Designing a minibinder for a Streptomyces peptidoglycan-binding protein

The target is a peptidoglycan-binding protein from Streptomyces, or possibly one domain of it.

Target sequence: MNVRALRTKAGLSAAAVALAGVGLAVTTATPASALSACSGSKTLYTASGALANLPALNGSIYNCQLAQGNAGTGVKRLQLALNLCYDRDLDLDGIFGPATKAALVYAQGKAGTSADGIYGPNTRDAIKWPWWTEAYYSCYKRP

Starting binder sequence: MEKYIKLLKEMVEKQPISEKPKEQILDVLLTGFSPKEIQVLALRYQVVQENPHLKGNKEVIEYFHQLMNGEITAEEFLEKVKKV

Co-folded model of the target and the binder:
Amino acid sequence: MNVRALRTKAGLSAAAVALAGVGLAVTTATPASALSACSGSKTLYTASGALANLPALNGSIYNCQLAQGNAGTGVKRLQLALNLCYDRDLDLDGIFGPATKAALVYAQGKAGTSADGIYGPNTRDAIKWPWWTEAYYSCYKRP
Amino acid sequence: MEKYIKLLKEMVEKQPISEKPKEQILDVLLTGFSPKEIQVLALRYQVVQENPHLKGNKEVIEYFHQLMNGEITAEEFLEKVKKV
């Protein structure tokens, strides 16, 4: 029984895990007030035309989180930002493991936010992201 | 679509960086962005490569917004840029 991967592409709310048949209350990495996983991603687009792709849930970058044990496209977006903007050397495998946690703690420390290894709204706003233009990418915080 | 992917590969291959970062970036561009987003980024690269003086031009940026929003086609975008 695979509890490691939260299959949350179905747009789960934070209040309830809707996974029929997995059935276990053991989950999980969701402490009190925990947000649902950023299982997908969303492209943002600035007034100057720069593109970034950030972790998201149901098309929203707001009110979702990522932590050790999560997997999916949102994790891959975070791993890329850590590599490109914080000089980490993660595999872009979309699996939030110990190496991804350590890289996130490093980036949180550089960004001056709580270095708890949990990606949430505060970390999203504090860290730099790769923004893509014709001149390749540049790293800066979400405007 | 094939031509836009080739443009993005060209953009990445031109960078004076090692092969591992290039592979990671190509993976992101090809799997992380939608076909429309790939088209927009590729056309932005092409326009500025062919017309360096248009980098940052406000009219051209507005046309990128229209292309991204589906308000104009790639062909209409290129025609509008010629008039700038």

All structures and outcomes here are computed predictions, and none has been confirmed by experiment.

Problem: The starting binder is the first working design. Its E37 hydrogen-bonds to target T43 and touches target L51, its Y45 grazes target E134, and its I61 rests on target S48. What does E37L/Y45S/I61F do?

Solution: The variant ranks far worse. It has no reliable modelled placement on the target, so contacts cannot explain the result.

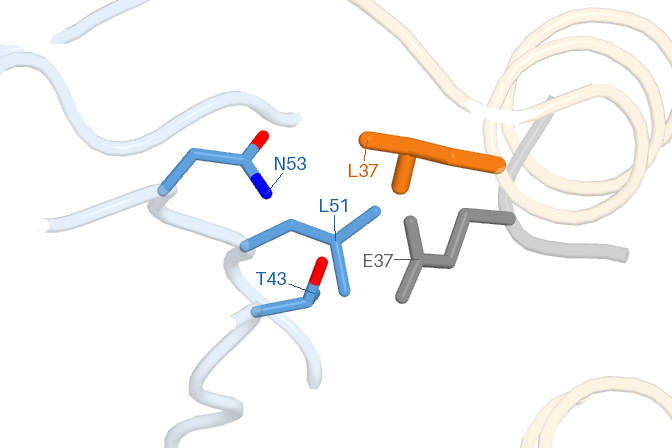
Binder mutation E37L near target T43, L51 and N53, with the old side chain gray, the new one orange and target residues blue. These views use one predicted model apiece and draw its polar contacts as dashes; a bond that most other predictions lack is treated as absent in the text.

Problem: Binder I17 has no steady target contact, D27 forms a salt bridge with target K76, and F64 makes a backbone hydrogen bond to target Y45. How does I17Q/D27E/F64R fare?

Solution: The predicted effect is strongly negative. Again the binder's placement is uncertain, and no single mutation can be blamed.

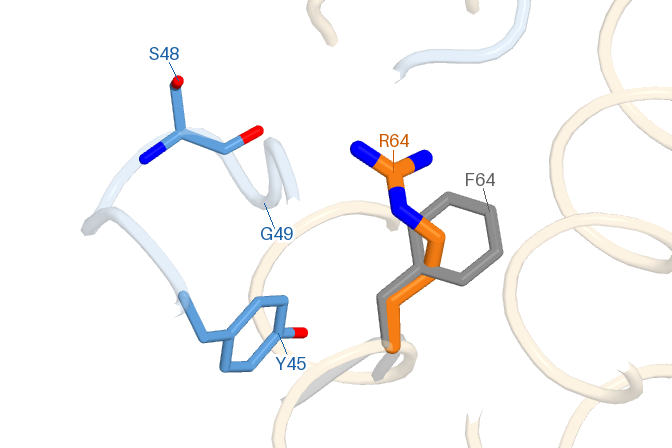
F64R near target Y45, S48 and G49, with the variant laid onto the earlier design's pose.

Problem: Binder M11 brushes target T133, E134 and Y136, while Q24 touches target L92 and I61 meets target S48. What follows from M11V/Q24E/I61E?

Solution: The combination is predicted to be harmful. V11 reaches target A135, but E24 only grazes target L92, and E61 lies near target E134. Repulsion between these negative side chains may contribute.

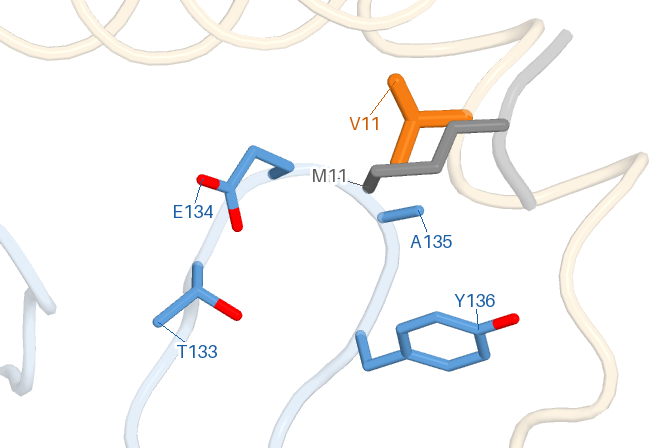
M11V beside target T133, E134, A135 and Y136.

Problem: E37D/Y45S/I61F shortens the binder's acid at target T43 and L51 and changes its residues beside target E134 and S48. How does it rank?

Solution: It ranks worse than the working design. D37 keeps the hydrogen bond to target T43, and S45 and F61 keep their predecessors' contacts. However, binder D37 and M68 miss target L51, and binder H65 loses packing against target Y45 and A47, suggesting a looser fit along helices 3 and 4.

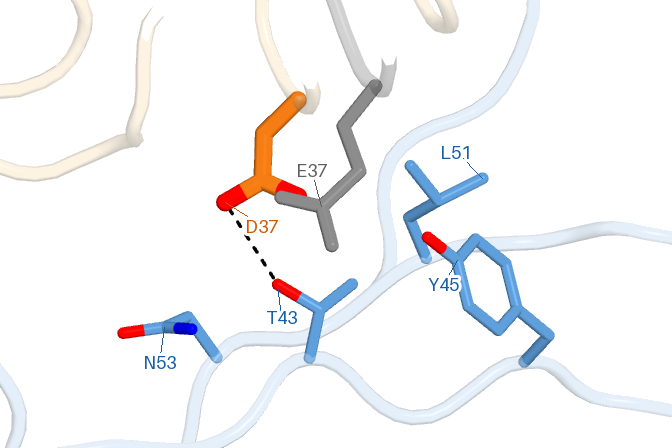
E37D with target T43, Y45, L51 and N53.

Problem: In binder helix 2, K20 has no steady partner and I25 sits against target L84 and W132. What is the effect of K20E/I25F?

Solution: The variant is predicted to bind worse. F25 touches the same residues and E20 remains unpaired, so the contacts offer no clear explanation.

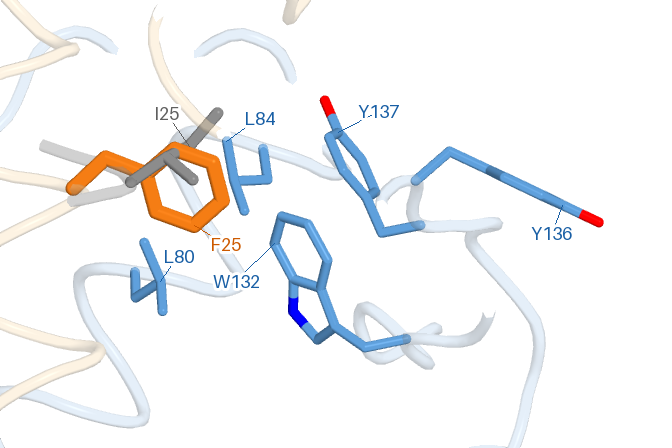
I25F among target L80, L84, W132, Y136 and Y137.

Problem: Binder R44, in helix 3, pairs with target E134 and hydrogen-bonds to the backbone of target S48 and G49. I25V/E37Y/R44M replaces it along with the residues facing target L84, W132 and T43. What happens?

Solution: The predicted effect is negative. V25 moves to target Y136, Y37 touches target T43 without a hydrogen bond, and M44 rests on target L51. Methionine cannot reproduce arginine's polar bonds, and the loss of hydrogen bonding along helix 3 is a plausible cost.

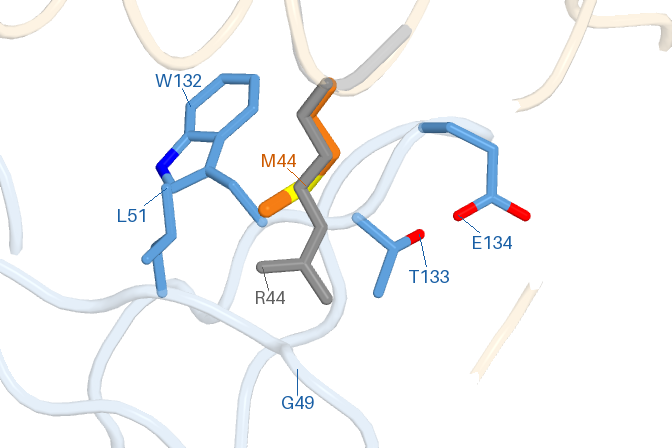
R44M near target G49, L51 and E134, with the old binder laid onto the new pose.

Problem: Binder loop residue Q15 leans on target Y136, and L41 in helix 3 lies against target W132 and T133. How does Q15D/L41F compare?

Solution: It ranks worse. D15 touches target A135 and Y136, and F41 meets target L51 and W132. The binder shifts, perhaps to accommodate the larger ring, and its Q24 and D27 lose target L92 and K76, respectively.

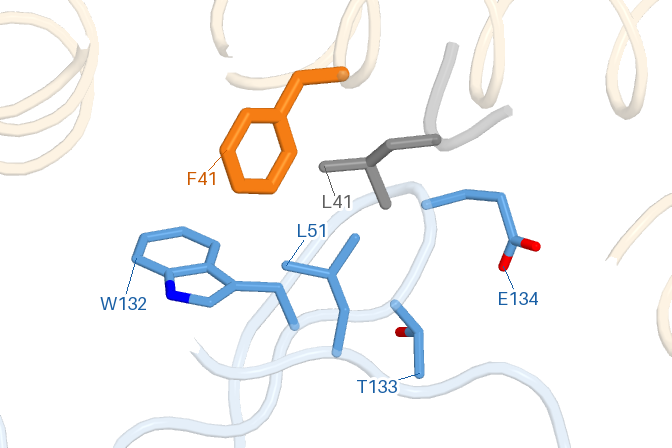
L41F beside target L51, W132, T133 and E134.

Problem: Binder I25 contacts target L84 and W132, V48 contacts target E134, and M68 contacts target Y45 and L51. What does I25L/V48R/M68F do?

Solution: These mutations are predicted to be harmful together. R48 gains a salt bridge to target E134, but binder R44 loses its own. L25 gives up target L84 and F68 gives up target L51, so poorer hydrophobic packing may be responsible.

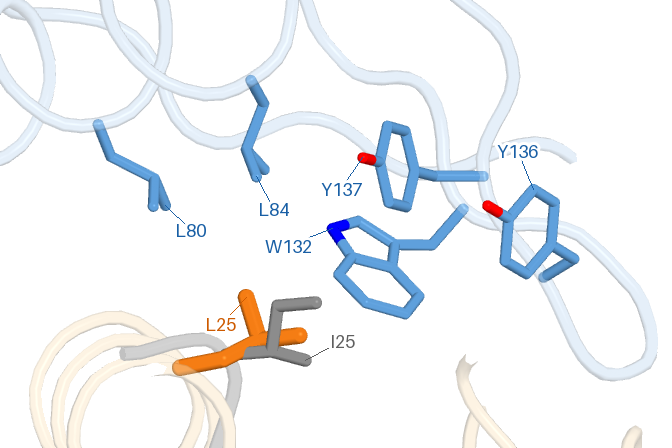
I25L with target L80, L84, W132, Y136 and Y137.

Problem: Binder loop residue F33 nestles among target T43, L51, N53 and W132, while binder Y45 skims target E134. Where does F33L/Y45H rank?

Solution: The pair ranks worse. H45 hydrogen-bonds to the backbone of target E134, but L33 makes only glancing contacts. Leucine probably cannot fill the space that the aromatic ring occupies.

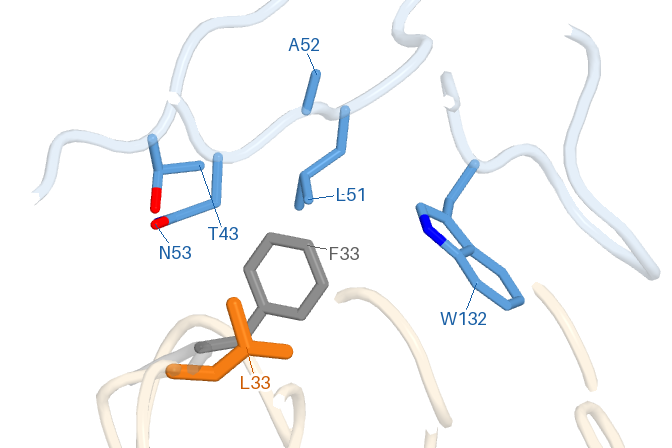
F33L among target T43, L51, N53 and W132.

Problem: L41Y/Y45R alters binder helix 3 where it meets target W132 and T133 and brushes target E134. What is the outcome?

Solution: The variant is predicted to bind far worse. No dependable arrangement of the complex emerges, leaving the cause open.

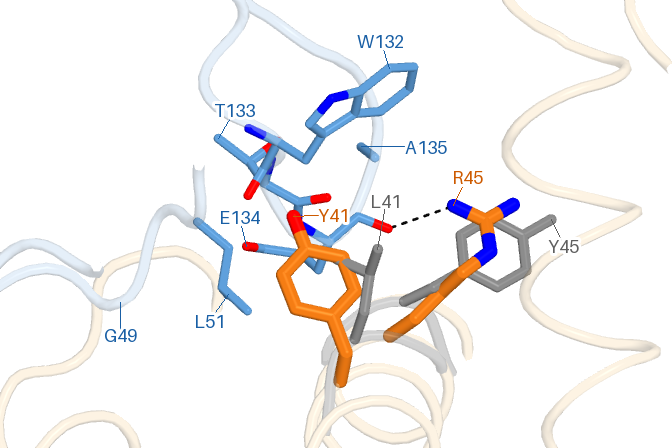
L41Y/Y45R near target L51, W132, T133 and E134.

Problem: Binder E37 bonds to target T43, L41 touches target W132 and T133, and loop residue K55 just reaches target E134. How does E37A/L41Y/K55R fare?

Solution: Its predicted effect is negative. R55 forms a salt bridge with target E134 and Y41 meets target L51 and W132, but A37 has no steady contact and binder F33 loses target W132. The new charge pair apparently does not offset the losses.

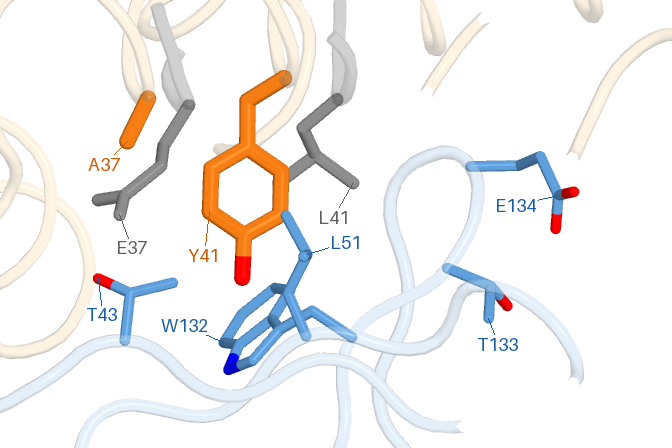
L41Y and E37A with target T43, L51, W132 and T133.

Problem: Binder V28, in helix 2, touches target R77 and L80. R44 bonds to target S48, G49 and E134, and K55 grazes that same glutamate. What does V28F/R44Q/K55I do?

Solution: It ranks far better and becomes the working design. F28 keeps valine's contacts and adds target N53 and W132. Q44 gives up the salt bridge but hydrogen-bonds to the backbone of target G49 and E134, while I55 stays peripheral. Elsewhere, binder Q24 gains a hydrogen bond to target N83 and binder D27 loses target K76. Fuller packing by the ring is a likely contributor, though no variant isolates it.

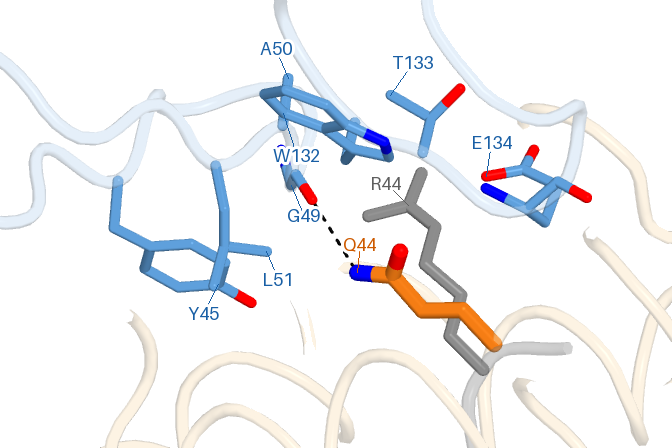
R44Q beside target G49, L51, T133 and E134.

Problem: Binder F28 now sits among target N53, R77, L80 and W132. H65, in helix 4, touches target Y45 and A47 and hydrogen-bonds to the latter's backbone. What follows from F28Y/H65E?

Solution: The change is predicted to be very harmful. Y28 bonds to the backbone of target N53 but leaves target W132, and E65 retains only target Y45. The hydroxyl may pull the ring out of place, and losing target A47 may matter too.

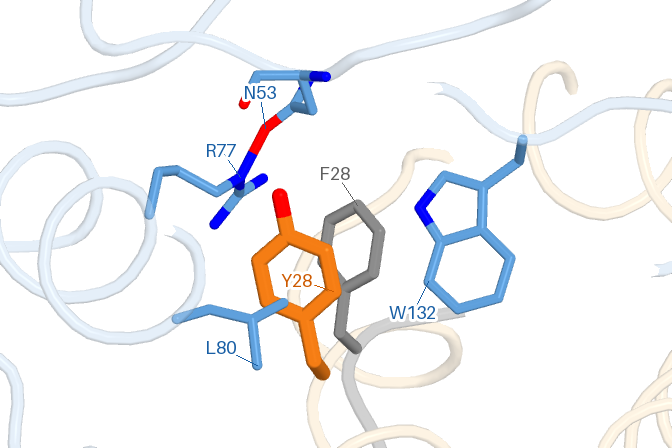
F28Y among target N53, R77, L80 and W132.

Problem: Binder I17 brushes target Y136, L29 rests on target W132, and F33 contacts target T43, L51 and W132. How does I17F/L29T/F33Y compare?

Solution: It ranks far worse. F17 finds no steady partner, T29 scarcely reaches target W132, and Y33 hydrogen-bonds to that tryptophan while leaving target T43 and L51. The binder shifts, possibly because added hydroxyls disturb a hydrophobic cluster.

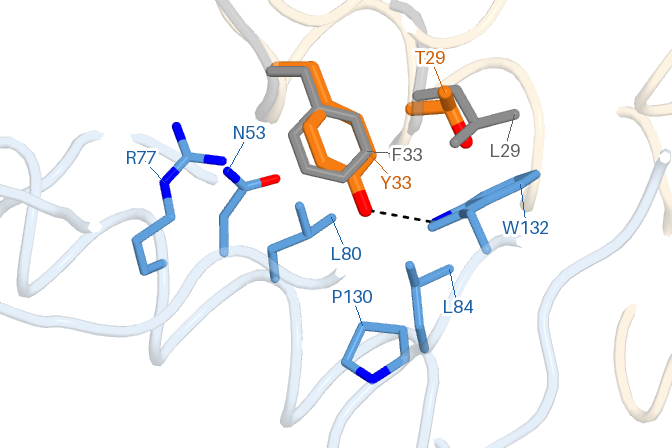
F33Y and L29T near target L80 and W132, with the old binder laid onto the new pose.

Problem: Binder loop residue I17 lightly touches target Y136, and P21 in helix 2 has no steady contact. What is the effect of I17K/P21K?

Solution: The pair is predicted to be helpful and joins the working design. K17 lies against target Y137 and hydrogen-bonds to it, K21 meets target L84, and binder L41 gains target L51. Lysine's long carbon chain and polar tip probably extend the interface, although the two mutations cannot be credited separately.

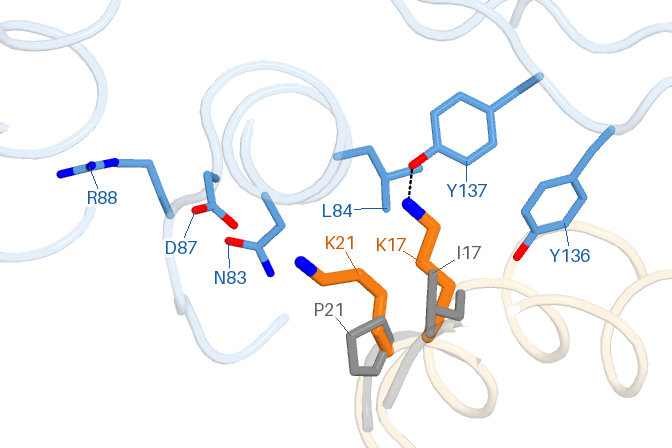
I17K/P21K near target L84, D87, Y136 and Y137.

Problem: Binder L29 lies against target W132, and E37 hydrogen-bonds to target T43. What does L29D/E37S do?

Solution: The variant is predicted to bind far worse. D29 forms a salt bridge with target R77 and a hydrogen bond to target W132, but S37 only skims the surface. The binder shifts, and its F28 loses target N53 and W132. The new polar bonds seem a poor trade for that packing.

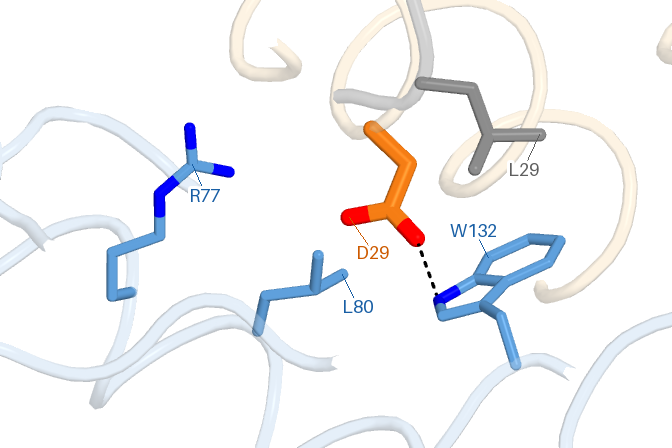
L29D beside target R77, L80 and W132.

The best design overall carries I17K/P21K/V28F/R44Q/K55I. It ranks far better than the start, and its interface is predicted with confidence.

Final binder sequence: MEKYIKLLKEMVEKQPKSEKKKEQILDFLLTGFSPKEIQVLALQYQVVQENPHLIGNKEVIEYFHQLMNGEITAEEFLEKVKKV

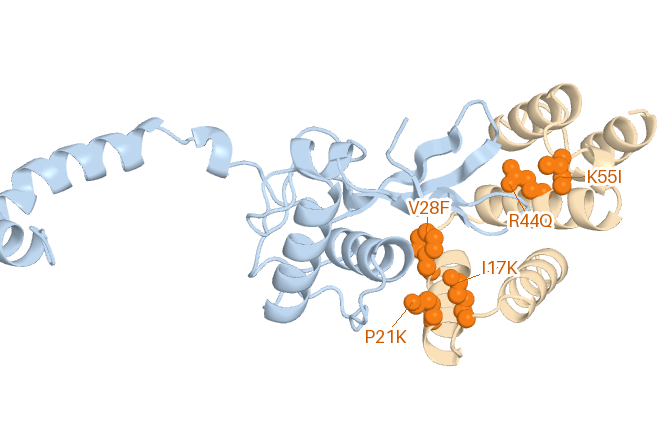
The final complex, with the target pale blue, the binder pale orange and side chains that differ from the start as orange spheres.

The predictions favor a hydrophobic cluster around target W132, with phenylalanine at binder positions 28 and 33 and aliphatic side chains at I25, L29 and L41. Around it they favor hydrogen bonds from binder Q24 to target N83, E37 to target T43, Q44 to the backbone of target G49, and H65 to the backbone of target T46 and A47. Long side chains suit the edges, where binder K17 reaches target Y137, K20 pairs with target D89 and D91, K21 covers target L84, and M68 lies on target Y45 and L51.

Because mutations come in groups, the cautions are tentative. The predictions disfavor hydroxyls or charges in the binder's hydrophobic cluster, reshaping its I25, enlarging its L41, replacing its E37, and placing an acid near target E134. They favor preserving the fit around target W132 and L51 over adding a salt bridge at its expense.